# Side-chain replacements in a nanobody against UPF0147 protein GXO28_07170

Target, UPF0147 protein GXO28_07170 from Methanopyri: MTDYSQIFEQCRQLLDERIIQDDQIPRNVRRAAKKAIEILEDEGQSPGVRASTAISTLEEVVNDQNTPEYARPVLLQVIAALEQVRDEV

Starting binder, a 126-residue nanobody: QVQLVESGGGLVQAGGSLRLSCAASGRTSRLLAMGWFRQAQGKEREFVATILWYLNITYYTNSVKGRFTISRDDATNTVYLQMNSLKPEDTAIYYCAAAEDLGGYRLYDLDAYGYWGQGTQVTVSS

This is the structural model for those sequences.
Amino acid sequence: MTDYSQIFEQCRQLLDERIIQDDQIPRNVRRAAKKAIEILEDEGQSPGVRASTAISTLEEVVNDQNTPEYARPVLLQVIAALEQVRDEV
Amino acid sequence: QVQLVESGGGLVQAGGSLRLSCAASGRTSRLLAMGWFRQAQGKEREFVATILWYLNITYYTNSVKGRFTISRDDATNTVYLQMNSLKPEDTAIYYCAAAEDLGGYRLYDLDAYGYWGQGTQVTVSS
């Protein structure tokens, strides 16, 4: 059984370091990553809702034609980790 | 086009330890996850442990938690399974697996993994 808050923090760090801080990544993708972080940090919602909503936000951009190929594995990995949290709670 | 090669299997007494290695080669830049499954004689292949490559988040089946540790070496594209406090029920062929895309499957599902090694035998005697 995995601590969801640790997973959320690791996802936040990865999104910040690999997506948000990279100004070669289009603004819509960086904005989606920022939104996902805000969703994950909203302690007023259950972990399952936070995970589900963040997944939906990132899915909007993961297949966007302007998303760089090197960003896709990062986004997909965050989605995969959040899917595990969603399904446990 | 990813090739996985396992090593480190063998015979060990109950309570002992083994460390399995799996080296990935080929087009590894898109890998999301690498992990281990095992198959005991007469049984279906079952999930043991997996690690998400970039997040370094680990998942374990319940029967190995606290005894097994999965880890990775990014420089060599290698994952390890440190198996401590081994029990006779851990006897199995251990397979390395890797995924580029989970395809809607869970990390513990066989169908999430598109690349497989040949397997390495682990035998734990009582």
């Amino acid at each position: 059984m995995t601590d969801y808050s640790q997973i959320f923090e690791q996802c936040r760090q990865l999104l910040d370091e690999r997506i948000i801080q990279d100004d070669q990544i289009p603004r819509n993708v960086r904005r989606a990553a920022k939104k996902a972080i805000e969703i994950l940090e909203d302690e007023g919602q259950s972990p399952g809702v936070r995970a589900s909503t963040a997944i939906s936000t990132l899915e909007e951009v993961v297949n966007d034609q302007n998303t760089p190929e090197y960003a896709r594995p990062v986004l997909l990995q965050v989605i995969a980790a959040l899917e595990q949290v969603r399904d446990e709670v | 086009q990813v090739q996985l090669v396992e090593s480190g299997g063998g015979l060990v007494q109950a309570g002992g330890s083994l460390r399995l290695s799996c080296a990935a080669s080929g087009r590894t830049s898109r890998l999301l996850a690498m992990g281990w499954f095992r198959q005991a004689q007469g049984k279906e292949r079952e999930f043991v442990a997996t690690i998400l490559w970039y997040l370094n988040i680990t998942y374990y089946t319940n029967s190995v938690k606290g005894r097994f540790t999965i880890s990775r070496d990014d420089a060599t594209n290698t994952v390890y399974l440190q198996m401590n406090s081994l029990k006779p029920e851990d006897t199995a062929i251990y397979y390395c697996a890797a995924a580029e895309d989970l395809g809607g499957y869970r990390l513990y599902d066989l169908d999430a993994y598109g690349y497989w090694g040949q397997g390495t035998q682990v035998t734990v005697s009582s």

The site is largely helical. The binder's CDR2 loop covers a patch that includes target I7, Q10, C11, L14, Q77 and A81. CDR1 lies near target E69 and L76, while CDR3 reaches target A80, Q84 and D87. Numbering runs sequentially along each chain and follows no antibody scheme.

All structures and binding outcomes here are computed predictions, not measurements. Each trial modifies the baseline, meaning the best design so far, and is compared with it.

## Trial 1: S29->Y

Binder S29, in CDR1, has no consistent contact with the target. Does S29->Y leave binding unchanged?

Result: No, predicted binding rises sharply, and Y29 enters the baseline. The tyrosine rests against target E69, so its ring probably reaches surface that serine cannot. Elsewhere, binder R106 gains a salt bridge to target E83.

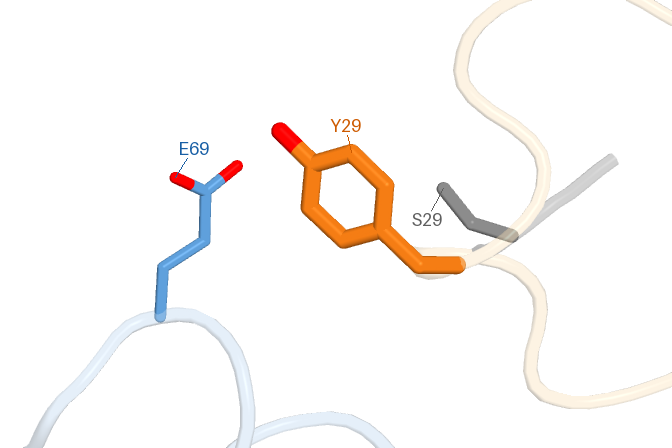
S29->Y beside target E69, with the old side chain gray, the new one orange and target residues blue. Dashes in these pictures mark polar contacts in a single prediction; only those that persist from model to model count as bonds in the text.

## Trial 2: Y54->M

In CDR2, binder Y54 touches target L14, R18, P73, V74 and Q77, and its backbone hydrogen-bonds to Q77. What is the likely effect of Y54->M?

Result: A predicted gain in binding, so M54 is carried forward. It keeps only the contacts with target P73, V74 and Q77, but binder L32 and L55 gain backbone hydrogen bonds to target Q77 and Q10, respectively. A flexible side chain may let the loops settle better, although binder Y29 leaves target E69.

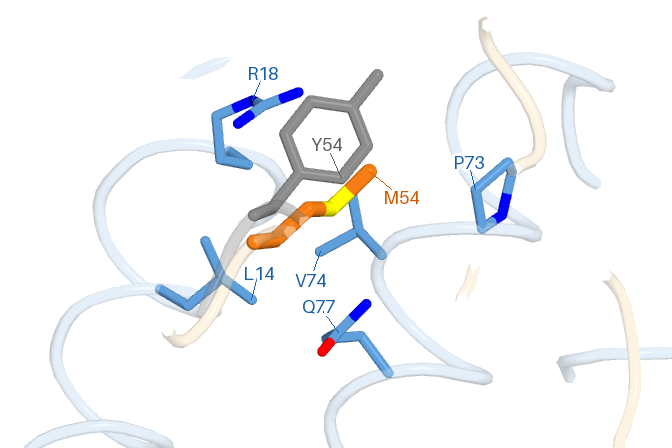
Y54->M with target L14, R18, P73, V74 and Q77.

## Trial 3: L107->D

Binder L107, in CDR3, lies against target Q84. Is there any binding benefit from L107->D?

Result: None. It is a predicted liability, and L107 stays. Aspartate makes no lasting target contact, probably because a short, charged side chain cannot replace leucine's nonpolar surface.

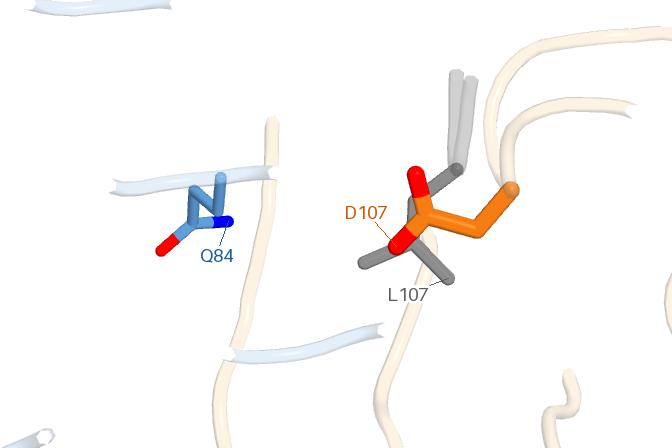
L107->D beside target Q84.

## Trial 4: L52->I

Binder L52, in CDR2, contacts target A81. What consequence does L52->I have for binding?

Result: Modelled binding becomes much weaker, so L52 stays. Isoleucine touches target Q77, A80 and A81, but binder L32 loses its hydrogen bond to target Q77, and binder M54 leaves target P73. Branching next to the backbone may push these neighbours out of position.

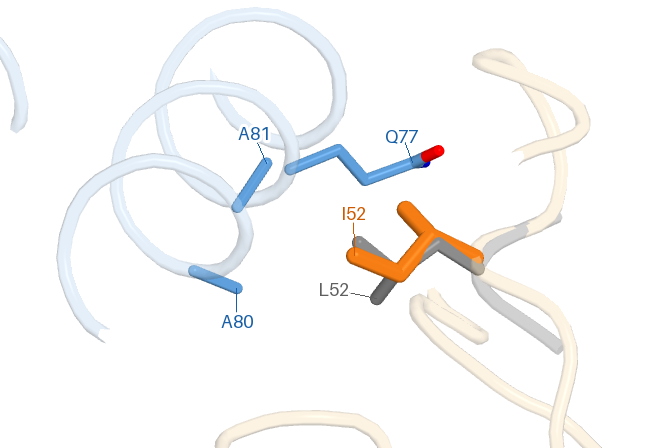
L52->I with target Q77, A80 and A81.

## Trial 5: L32->A + E100->V

Binder L32, in CDR1, touches target L76, Q77 and A80, while binder E100, in CDR3, grazes target L76. Is L32->A + E100->V affinity-enhancing, affinity-reducing or affinity-neutral?

Result: Strongly affinity-reducing in the prediction, and neither replacement is kept. A32 retains only the backbone hydrogen bond to target Q77, and V100 has no stable contact. Lost leucine packing is a plausible cause, but the two effects are not separated.

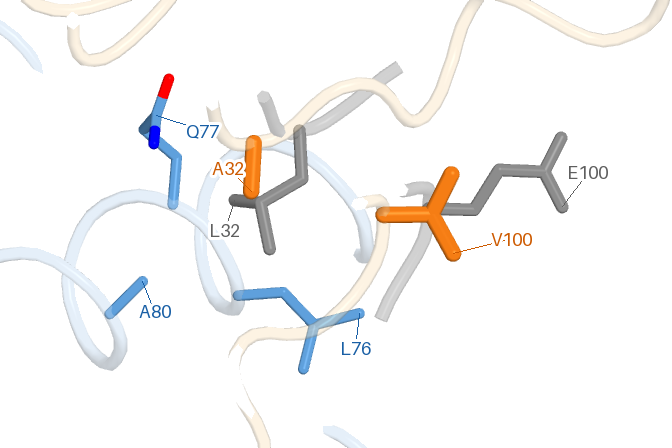
L32->A + E100->V with target L76, Q77 and A80.

## Trial 6: L55->I

Binder L55, in CDR2, nestles among target Q10, C11, L14 and Q77, with a backbone hydrogen bond to Q10. Does L55->I make the binder stick better?

Result: No, predicted binding is far worse, and L55 stays. Isoleucine loses target C11 and the bond to Q10, and binder L32 leaves target A80. The two isomers are similarly hydrophobic, so shape is the likely cause.

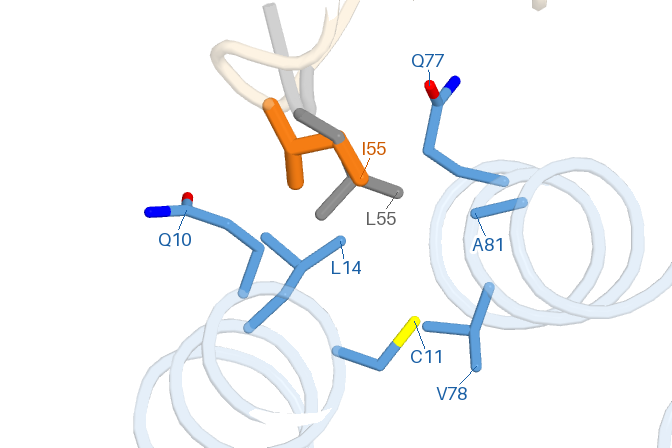
L55->I among target Q10, C11, L14, Q77, V78 and A81.

## Trial 7: L32->T

Binder L32 contacts target L76, Q77 and A80, and its backbone hydrogen-bonds to Q77. Does L32->T leave binding unchanged?

Result: Yes, predicted binding is about the same, and the baseline keeps L32. Threonine holds on to target L76 and Q77 but gives up A80 and the hydrogen bond. A new contact between binder D101 and target L76 may help compensate.

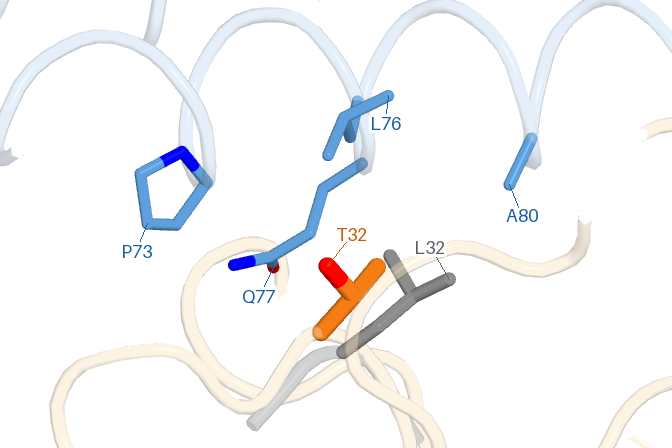
L32->T with target P73, L76, Q77 and A80.

## Trial 8: L55->I + L102->I

Binder L55 sits against target Q10, C11, L14 and Q77, and binder L102, in CDR3, meets target A80. What is the likely effect of L55->I + L102->I?

Result: A large predicted loss in binding, so both leucines stay. I55 keeps those neighbours but loses the backbone hydrogen bond to target Q10, and I102 only skims target A80, E83 and Q84. L55->I is costly by itself and could account for the loss, leaving the role of L102->I unclear.

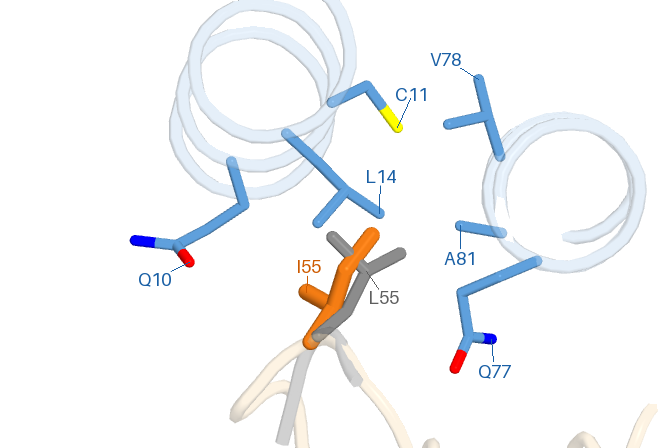
L55->I with target Q10, C11, L14, Q77, V78 and A81.

## Trial 9: L52->Q + M54->D

Binder L52 touches target A81, and binder M54 touches target P73, V74 and Q77. Is there any binding benefit from L52->Q + M54->D?

Result: None. The pair is a severe predicted liability and is dropped. The binder cannot be placed reliably, so its new contacts are unknown. Burying polar and charged groups against this largely nonpolar surface is plausibly costly, though neither replacement can be singled out.

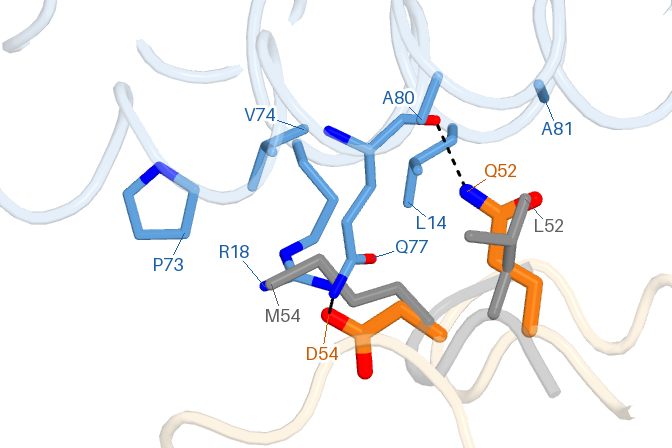
L52->Q + M54->D with target residues including P73, V74, Q77 and A81.

## Trial 10: R30->G + R106->K

Binder R30, in CDR1, forms a salt bridge with target E69 but lies near the positive target R72. Binder R106, in CDR3, rests on target D87 and forms a salt bridge with it. What consequence does R30->G + R106->K have for binding?

Result: Predicted binding becomes stronger, and both replacements join the baseline. G30 brushes target P73, while K106 keeps the bridge to target D87 despite lying near target R86. Binder Y29 now lies against target Y70 and P73 and hydrogen-bonds to the Y70 backbone. Glycine may relieve repulsion and let CDR1 settle, but neither replacement is tested alone.

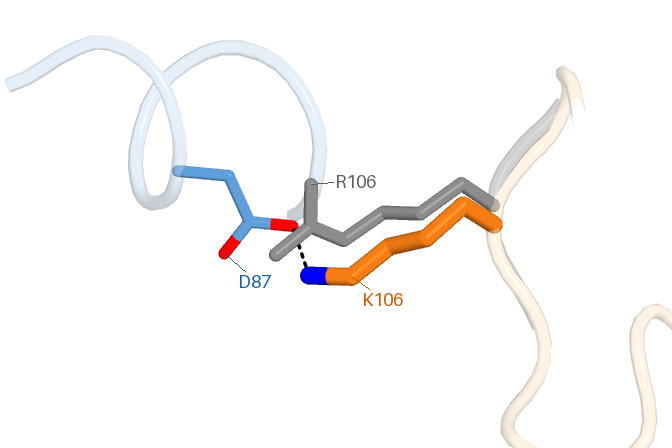
R106->K beside target D87.

## Trial 11: Y29->L + L52->I

Binder Y29 engages target Y70 and P73, and binder L52 now touches target A80 and A81. Is Y29->L + L52->I affinity-enhancing, affinity-reducing or affinity-neutral?

Result: The pair is computed to be strongly affinity-reducing and is not kept. L29 has no regular target contact. I52 adds target Q77, while binder L32 and L55 lose their backbone hydrogen bonds to it. This echoes the disruption from L52->I alone, so any separate cost of Y29->L is uncertain.

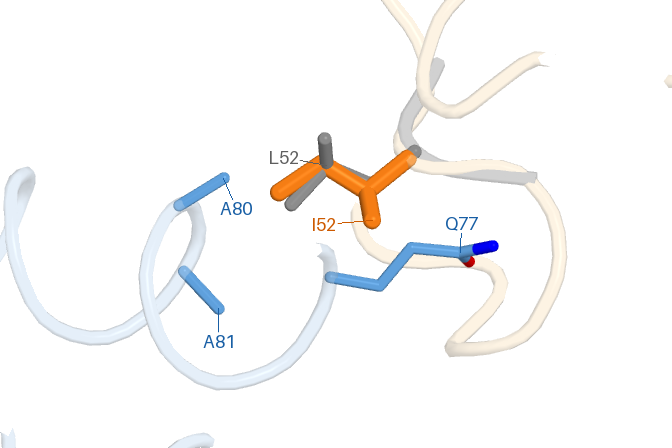
L52->I beside target Q77, A80 and A81.

## Trial 12: I57->S

Binder I57, in CDR2, leans on target I7 and Q10. Does I57->S make the binder stick better?

Result: No, it makes predicted binding much worse, and I57 stays. Serine hydrogen-bonds to target Q10 but loses target I7, and binder L55 loses its own bond to Q10. The new polar contact apparently cannot repay the lost hydrophobic packing.

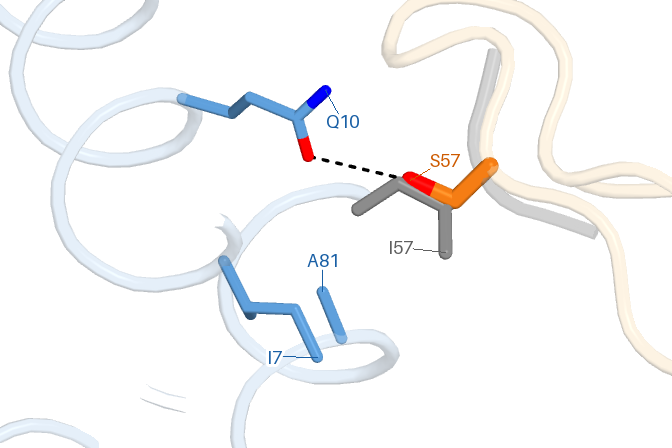
I57->S with target I7, Q10 and A81.

## Trial 13: G30->M + W53->F

Binder G30 has only marginal contact with target P73, as does binder W53, in CDR2, with target Q77. Does G30->M + W53->F leave binding unchanged?

Result: No, predicted binding goes down, and the baseline stands. M30 settles against target P73, and the F53 backbone hydrogen-bonds to target Q77. However, binder Y29 loses its hold on target Y70 and P73. Methionine may displace the tyrosine, though W53->F could also contribute.

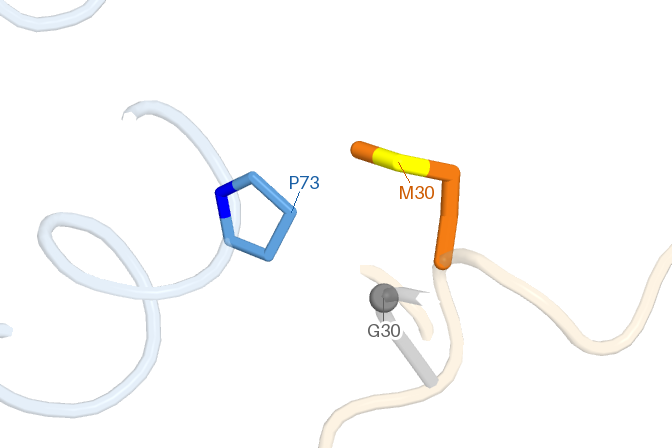
G30->M beside target P73.

## Trial 14: G30->W + I57->K

Binder G30 grazes target P73, and binder I57 contacts target I7 and Q10. What is the likely effect of G30->W + I57->K?

Result: A large loss in binding is expected, and neither replacement is kept. W30 touches target E69 and P73. K57 retains target I7 and forms a salt bridge with target D3 but leaves Q10, while binder L55 loses target C11. Disturbed CDR2 packing may outweigh the new contacts, although either replacement could be responsible.

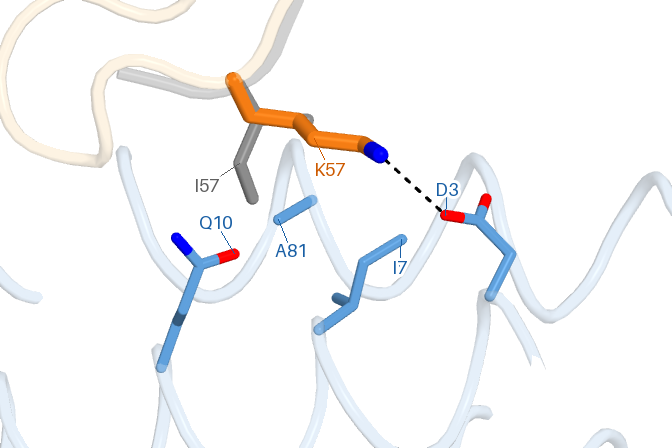
I57->K with target D3, I7, Q10 and A81.

## Trial 15: L107->T

Binder L107 rests against target Q84. Is there any binding benefit from L107->T?

Result: None. It is a modelled liability, so L107 remains. Threonine still touches target Q84, and the contacts do not explain the loss. Together with the aspartate result, it suggests a preference for a larger, nonpolar side chain.

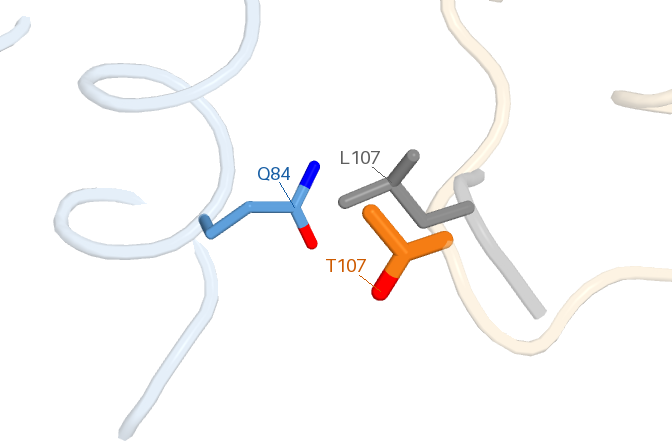
L107->T beside target Q84.

## Trial 16: L52->V

Binder L52 covers target A80 and A81. What consequence does L52->V have for binding?

Result: Predicted binding becomes far weaker, and L52 stays. Valine loses both alanines and only just reaches target Q77. Binder L32 and L55 lose their backbone hydrogen bonds to Q77, though binder L31 gains one, and binder Y59 leaves target Q84. Like isoleucine, valine branches next to the backbone, a shape that seems to fit poorly here.

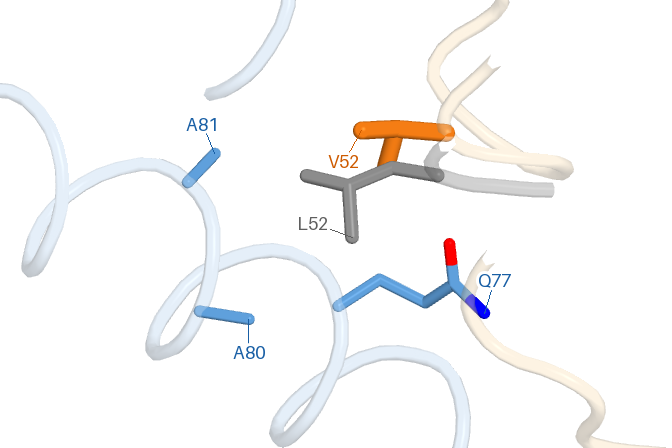
L52->V with target Q77, A80 and A81.

## Trial 17: M54->Y

Binder M54 now touches target L14, P73, V74 and Q77, with a backbone hydrogen bond to Q77. Is M54->Y, which restores the starting residue, affinity-enhancing, affinity-reducing or affinity-neutral?

Result: Affinity-reducing in the prediction, so M54 stays. Tyrosine misses target L14, binder Y29 loses target Y70, and binder L32 loses its bond to target Q77. The rigid ring may shift CDR1, and the outcome agrees with trial 2.

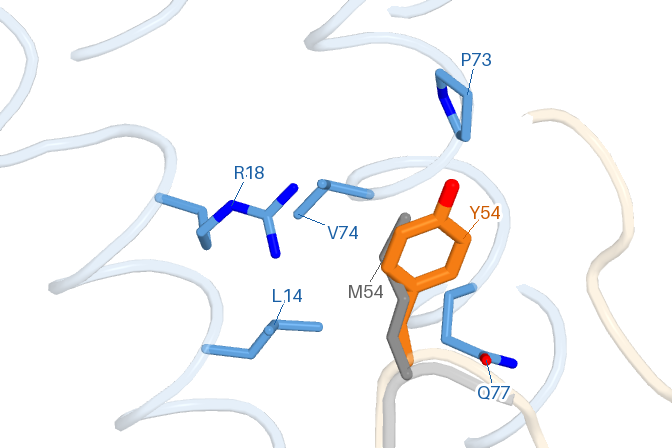
M54->Y with target L14, R18, P73, V74 and Q77.

## Trial 18: M54->L

Binder M54 spans target L14, P73, V74 and Q77. Does M54->L make the binder stick better?

Result: No, predicted binding is worse, and M54 is retained. Leucine keeps target V74 and Q77 but loses L14 and P73, and binder L52 leaves target A80. Methionine's longer, unbranched chain probably follows this surface more closely.

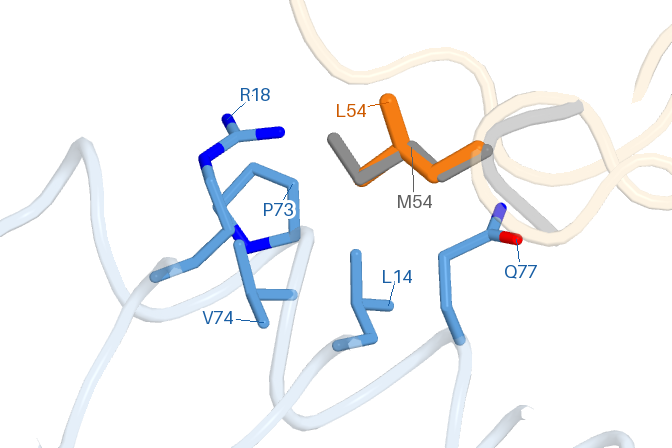
M54->L with target L14, R18, P73, V74 and Q77.

## The final design: S29->Y + R30->G + Y54->M + R106->K

The best design overall: QVQLVESGGGLVQAGGSLRLSCAASGRTYGLLAMGWFRQAQGKEREFVATILWMLNITYYTNSVKGRFTISRDDATNTVYLQMNSLKPEDTAIYYCAAAEDLGGYKLYDLDAYGYWGQGTQVTVSS

It carries the replacements from trials 1, 2 and 10. It is predicted to bind far better than the starting nanobody, and its interface is modelled with confidence.

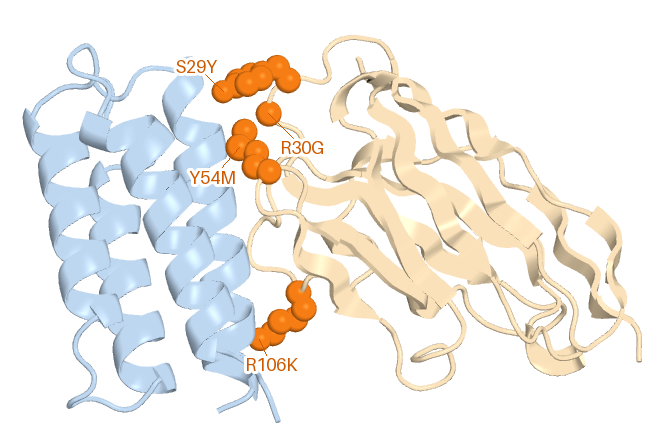
The whole final complex, with the target pale blue, the binder pale orange and the side chains that differ from the start as orange spheres.

## What this target wants from a binder

The predictions favor a precisely shaped hydrophobic CDR2. That means leucine at binder position 52 over target A80 and A81, and methionine at 54 across target L14, P73 and V74. It also means leucine at 55 against target C11 and L14, and isoleucine at 57 against target I7 and Q10. Target Q77 sits at the centre, hydrogen-bonding to the backbones of binder L32, M54 and L55.

In CDR1, the predictions favor tyrosine at binder position 29, which lies on target Y70 and P73 in the final design. Glycine accompanies it at 30, although that position is only ever changed in pairs. Binder position 32 accepts threonine about as well as leucine. At the other end of the site, nonpolar binder L107 is favored against target Q84, alongside the untested binder Y59. Either arginine or lysine at binder position 106 supplies a positive partner for target D87.

The predictions argue against isoleucine or valine at binder position 52, isoleucine at 55, tyrosine or leucine at 54, and small polar residues at 57 or 107. They also disfavor gaining a hydrogen bond or salt bridge at the expense of the close nonpolar fit of CDR2.